Engineer: A tyrosine on a loop stands out at this site on our target, a ParB/RepB/Spo0J family partition protein from Deinococcus.

The target sequence is MTRRGHFDLSGISPDRVADWVDAYLRGPGGNVPFADGLKLAPRHWEGPNLVAVGDLQRCCGPEPEMEYVMPPTSWTDRVSRLVSHLQSGGLVPPLIVNRQEGVLSVRDGNHRLAALQGLGVAEVWVLEWGGTFRHGDTDWNRSQTPIDP

The starting minibinder is MPKYELKELKRFLEKKEHFSSPEIRSVMEEAKSLLEAGPDNVDAVVKHLEKTYGVSEKDAKVIVAYVRFMMGSMR

Computed backbone of the complex, before any changes:
């Protein structure tokens, strides 16, 4: 029940997730390009959901197979700072995740996921998009939220 | 870039602007490179795409928005 290391999520309902994510991404330390990109189309959001860390896939990191490969030294430094933050009782926001074809790809929070994994944390709070139209509905019927081809 | 958004941008460029696959790659790489050099240069990048590729201002803004989305959704 207690969700160690995460913000209080009790006030986020599924119908308010998109607004919460937008405000979060535009806030301090922000990611305005991501926020603007999410506004390019209507999105189906789900969450907050508690998800097994092993079910999440990072999209960036120092590994050469990552979609976005990061320098190992800067990656390690940021992950270490997050580990220290969490060990001191600090909080982290939920991960922002894209679900496509059953894959949960982390799009904001890759360093946080790595830090949680290093601490042996089993589960993490996520807010995810990509949902309702996975049931085989055509892109035509969901014009701005494509279903994987 | 999330897989669905990349597909949507590709469909946009093929359908609306009649770009081939090599042209799509070139537009995306050029816009990305310019935005990396000057993240606050959005208007300048839009004007560059208009001039270089002959796209409307509106369509250039869409292209830039998708490229920025790609760059931002890997954090």
């Amino acid at each position: 029940m207690t969700r160690r290391g995460h913000f209080d999520l009790s006030g986020i309902s599924p119908d308010r997730v998109a607004d919460w994510v937008d405000a979060y991404l535009r806030g301090p330390g922000g990611n305005v390009p991501f926020a603007d990109g999410l506004k390019l189309a209507p999105r189906h959001w789900e969450g907050p959901n508690l998800v097994a860390v092993g079910d999440l896939q990072r999209c960036c990191g120092p590994e050469p197979e990552m979609e976005y490969v990061m320098p190992p030294t800067s990656w390690t430094d940021r992950v270490s700072r997050l580990v220290s933050h969490l060990q001191s009782g600090g909080l982290v926001p939920p991960l922002i995740v894209n679900r496509q074809e059953g894959v949960l790809s982390v799009r904001d929070g890759n360093h946080r996921l790595a830090a949680l994994q290093g601490l042996g944390v089993a589960e993490v709070w996520v807010l995810e998009w990509g949902g309702t139209f996975r049931h085989g509905d055509t892109d035509w019927n969901r014009s701005q939220t494509p279903i994987d081809p | 870039m999330p897989k669905y958004e990349l597909k949507e941008l590709k469909r946009f460029l093929e359908k609306k602007e009649h770009f081939s696959s090599p042209e799509i790659r070139s537009v995306m790489e050029e816009a990305k490179s310019l935005l990396e050099a000057g993240p606050d240069n959005v208007d300048a990048v839009v004007k560059h795409l208009e001039k270089t590729y002959g796209v409307s201002e509106k369509d250039a803004k869409v292209i830039v928005a998708y490229v920025r989305f790609m760059m931002g959704s890997m954090r």

How do they meet?

Analyst: Binder helix 4 lies along the target's P33, F34, G37, L38 and L40 and reaches that tyrosine, Y68. The binder's N-terminal end touches target E67, Q100, R107 and W129. Every structure and effect on binding here comes from computation rather than measurement.

Engineer: Each round alters the incumbent, the best binder so far. What does R to A at position 68 do?

Analyst: It is predicted to be harmful. In helix 4, R68 rests against target P33 and forms a salt bridge with D36. Alanine has neither the reach nor the charge, which may be why the variant cannot be placed reliably.

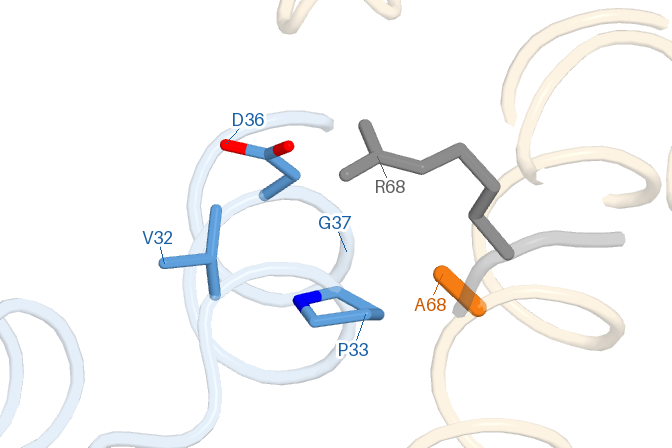
R to A at position 68, with the old side chain gray, the new one orange, and target V32, P33, D36 and G37 blue. Throughout, dashed lines are the polar contacts of just the one model drawn; the description keeps to bonds found in a majority of the models.

Engineer: And M to G at position 1, in the opening loop?

Analyst: The prediction is that it is harmful. M1 hydrogen-bonds to target E67 through its backbone. Glycine could do that too, so this contact does not explain the result, and the variant's placement is uncertain.

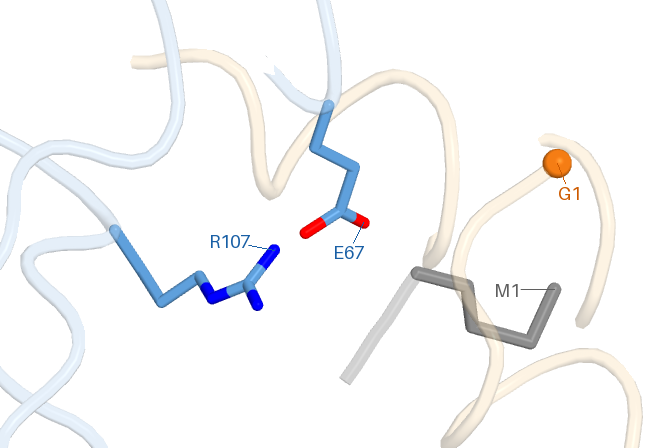
M to G at position 1, overlaid on the earlier pose, near target E67 and R107.

Engineer: What about F to Y at position 69, in helix 4?

Analyst: That is predicted to be very harmful. F69 nestles against target F34, G37 and L38. No dependable pose emerges with tyrosine, but its hydroxyl is plausibly costly to bury in such a nonpolar patch.

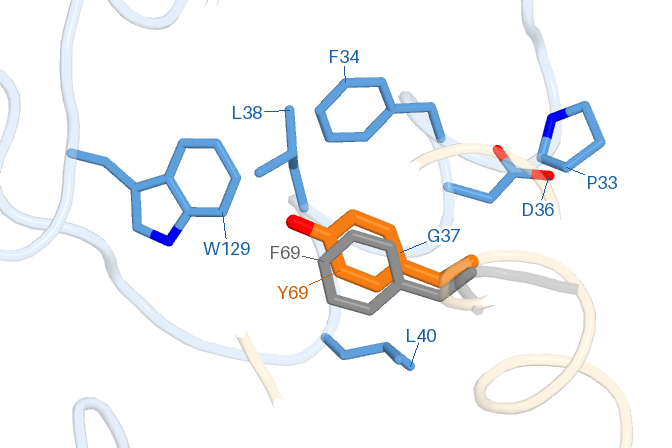
F to Y at position 69, overlaid on the earlier pose, with target F34, G37 and L38.

Engineer: Suppose it is F to M at position 69.

Analyst: Again very harmful in the prediction, with no clear docking arrangement. Methionine is nonpolar but flexible and narrow. Together, the two substitutions suggest that this patch prefers a flat ring without a polar tip.

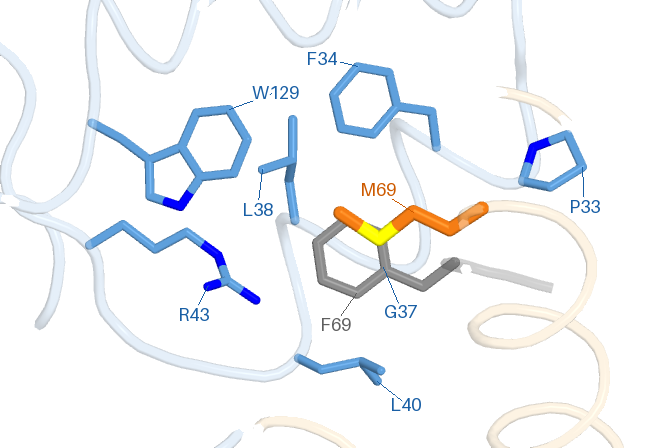
F to M at position 69, with target F34, G37 and L38.

Engineer: How does R to I at position 68 fare?

Analyst: It is expected to be very harmful, and the binder's position is unresolved. Isoleucine cannot pair with target D36, and its branching near the backbone suits a helix less well than alanine does, perhaps adding to the cost.

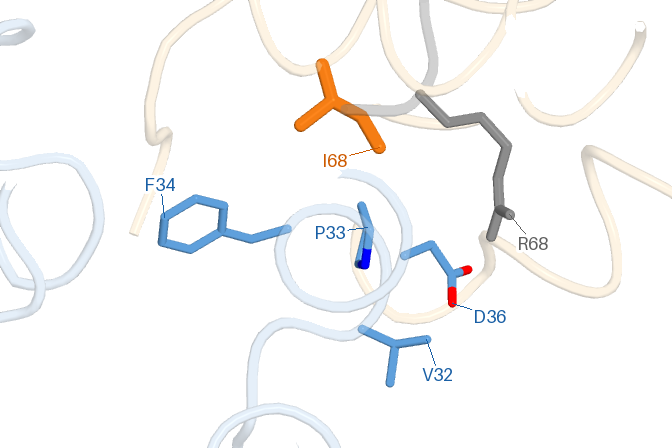
R to I at position 68, beside target P33, F34 and D36.

Engineer: And R to Y at position 68?

Analyst: This too is predicted to be very harmful, leaving no trustworthy pose. A ring might cover target P33, but all three replacements remove the positive charge facing D36, the likely common problem.

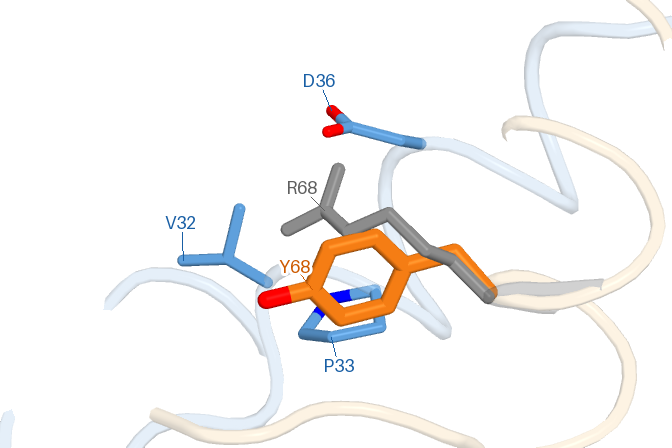
Y replacing R at position 68, overlaid on the earlier pose, with target V32, P33 and D36.

Engineer: What comes of Y to M at position 66?

Analyst: A harmful effect is predicted. Y66, also in helix 4, leans on target L40. Methionine may supply a poorer surface for that leucine, although the modelled complex is too uncertain to show it.

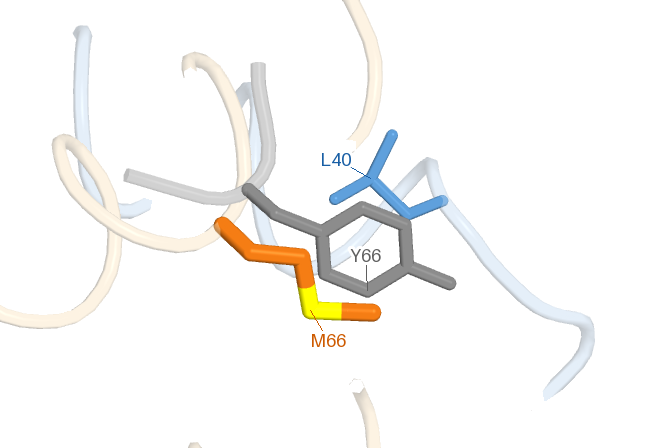
Y to M at position 66, beside target L40.

Engineer: What about K to S at position 3, in the opening loop?

Analyst: That is predicted to be very helpful, and it becomes the incumbent. K3 offers a backbone hydrogen bond to target Q100, whereas S3 sits against target E67 and Y68 and hydrogen-bonds to Y68. The binder shifts, and its Y4 gains hydrogen bonds to target R43 and E67, plus contact with N98. Binder P2 leaves target R107 and W129, and binder E5 loses its salt bridge to target R43. A small polar side chain seems to permit a fit worth those losses.

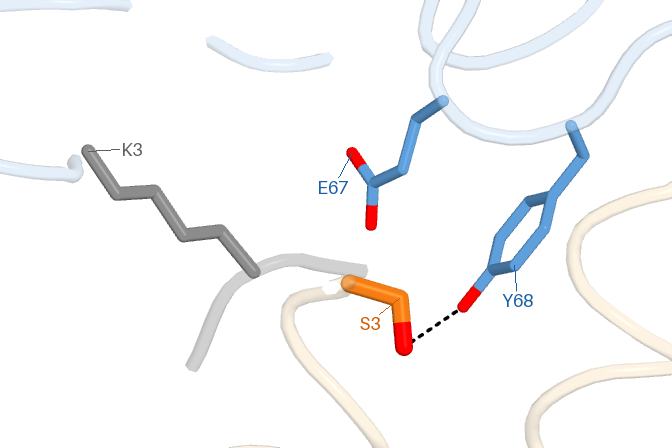
K to S at position 3, with the old binder overlaid on the new pose, by target E67 and Y68.

Engineer: With S3 carried forward, what does G to S at position 72 do?

Analyst: It is predicted to be harmful. This helix 4 position keeps its backbone hydrogen bond to target N31, while serine adds contact with P33 and F34 and a hydrogen bond to the F34 backbone. However, the binder moves: its S3 loses packing against target Y68, and its Y4 loses hydrogen bonds to target E67 and W129. The distant losses apparently outweigh the local gains.

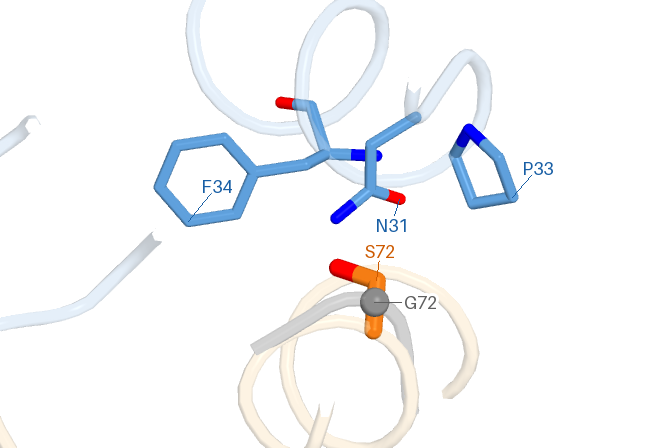
G to S at position 72, with target N31, P33 and F34.

Engineer: How about Y to I at position 66?

Analyst: Harmful, according to the prediction. Isoleucine touches target L40 just as tyrosine does, so the contacts leave the difference unexplained.

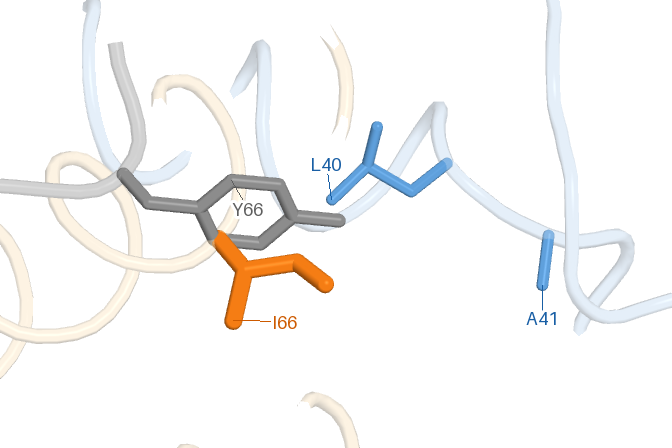
Y to I at position 66, near target L40 and A41.

Engineer: And G to L at position 72?

Analyst: That substitution is computed to be very harmful, with no convincing placement. G72 lies close enough to bond to target N31 through its backbone. Since leucine fares worse than serine, limited room is a reasonable inference.

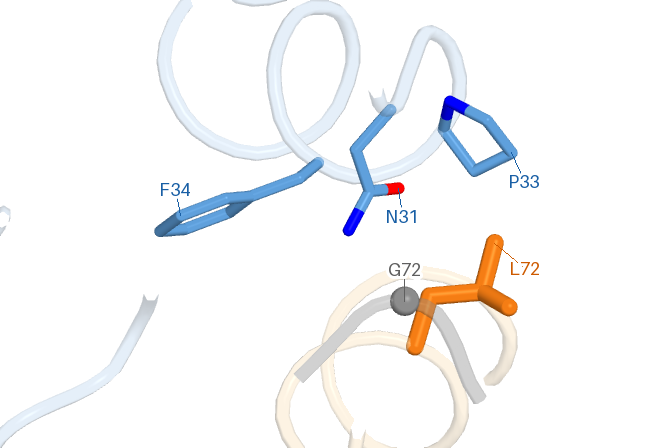
G to L at position 72, with target N31, P33 and F34.

Engineer: What does Y to M at position 66 do now that the binder carries S3?

Analyst: It is still predicted to be harmful. The pose changes, and methionine retains target L40 while also reaching W140. Touching more of the target need not improve a design, and the tyrosine ring may simply fit better.

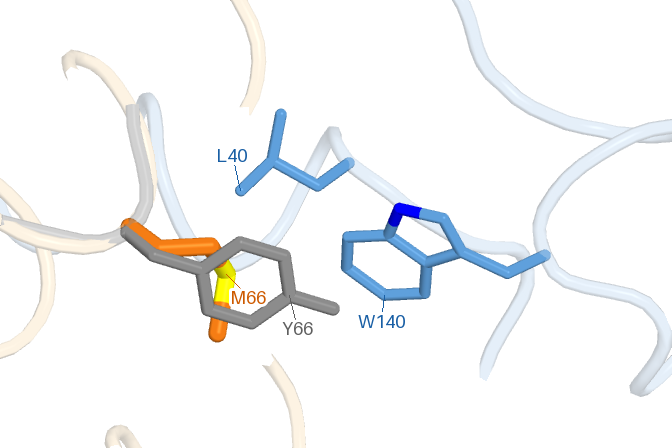
Y to M at position 66, with the old binder overlaid on the new pose, by target L40 and W140.

Engineer: What happens with R to A at position 11, in helix 1?

Analyst: This round is predicted to be very helpful, so A11 joins S3 in the incumbent. R11 only grazes target I147 and P149, and alanine has no persistent target contact. Elsewhere, L35 in binder helix 2 comes to rest on target Y68. The benefit may be indirect, since alanine favors helices and removes a long, charged side chain that contributes little contact.

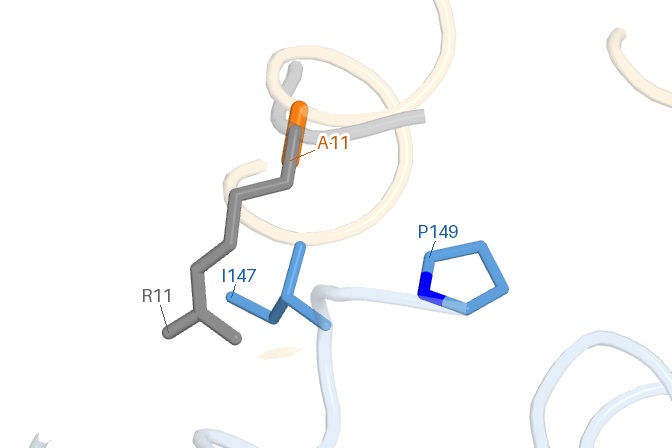
R to A at position 11, near target I147 and P149.

Engineer: And K to E at position 15, along the same helix?

Analyst: The predicted effect is very harmful. K15 has no lasting target contact, glutamate merely brushes target R142, and binder L35 loses target Y68. Reversing the charge might disturb how the binder's helices sit, but the contacts hardly explain so large a drop.

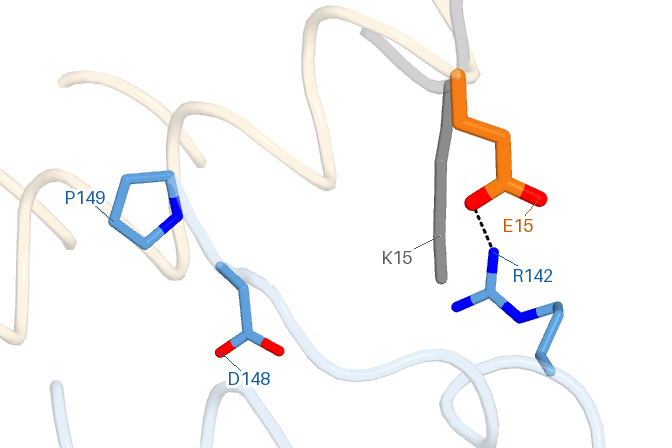
K to E at position 15, near target R142, D148 and P149.

Engineer: What about Y to P at position 4, where helix 1 begins?

Analyst: It is expected to be harmful. Proline preserves packing against target N98, R107 and W129, but loses the side-chain hydrogen bonds to R43 and W129 and the backbone one to E67. That fits its lack of a hydroxyl and a backbone NH. In the shifted pose, binder S3 also stops packing against target Y68. New hydrogen bonds, from binder P2 and K7 to target Q100 and from S3 to target E67, seem insufficient compensation.

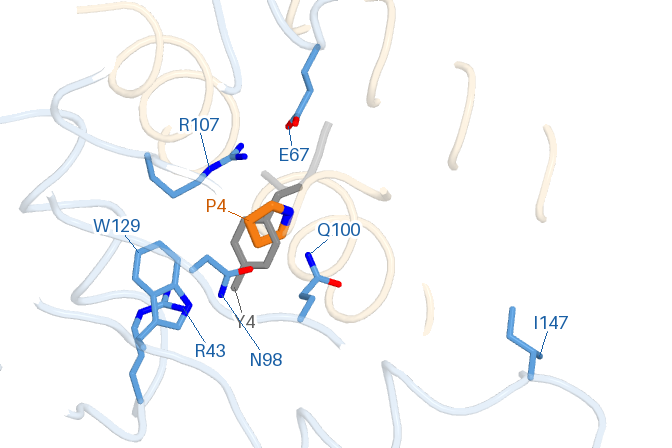
Y to P at position 4, among target R43, E67, N98, R107 and W129.

Engineer: How does E to R at position 14 turn out?

Analyst: It is predicted to be harmful. Neither residue at this helix 1 position touches the target consistently. Binder F69 gains contact with target R43, while binder L35 loses target Y68, which may be the more valuable contact.

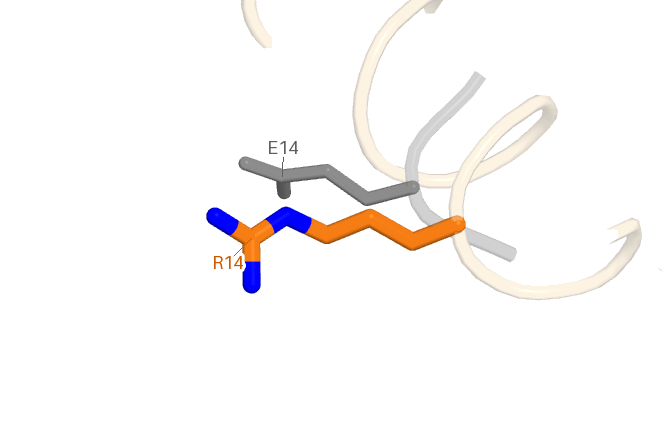
E to R at position 14, with the old binder overlaid on the new pose.

Engineer: Which design is best overall?

Analyst: The one combining K to S at position 3 with R to A at position 11. It is predicted to bind far better than the starting design, and its interface is modelled with confidence.

Its sequence is MPSYELKELKAFLEKKEHFSSPEIRSVMEEAKSLLEAGPDNVDAVVKHLEKTYGVSEKDAKVIVAYVRFMMGSMR

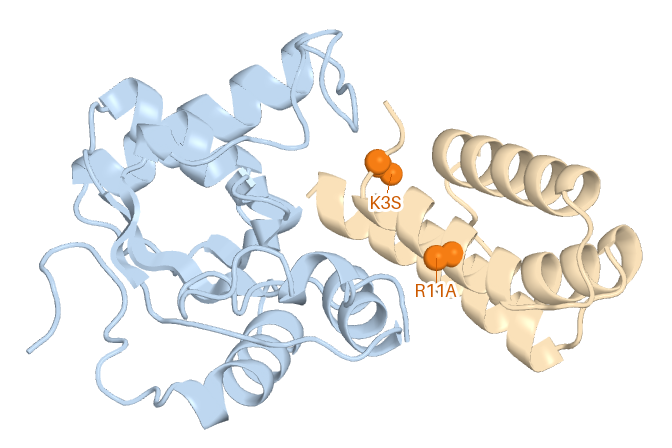
The whole final complex, with the target pale blue, the binder pale orange, and side chains that differ from the start as orange spheres.

Engineer: What does this target want from a binder?

Analyst: In helix 4, the predictions favor arginine at 68 for target P33 and D36, phenylalanine at 69 for target F34, G37 and L38, tyrosine at 66 against target L40, and glycine at 72 beside target N31. Near the N-terminus, they favor a small hydrogen-bonding serine at 3, tyrosine at 4 linking target R43 and W129, and alanine over arginine at 11. Target Y68 is surrounded by binder S3, E5, L35, M70, S73 and M74, though of these only position 3 is varied.

The predictions argue against reversing the charges at binder positions 14 and 15, removing the charge at 68, adding a hydroxyl at 69, losing the ring at 66 or 69, or adding bulk at 72. They favor preserving the packing around target Y68 over gaining contacts elsewhere.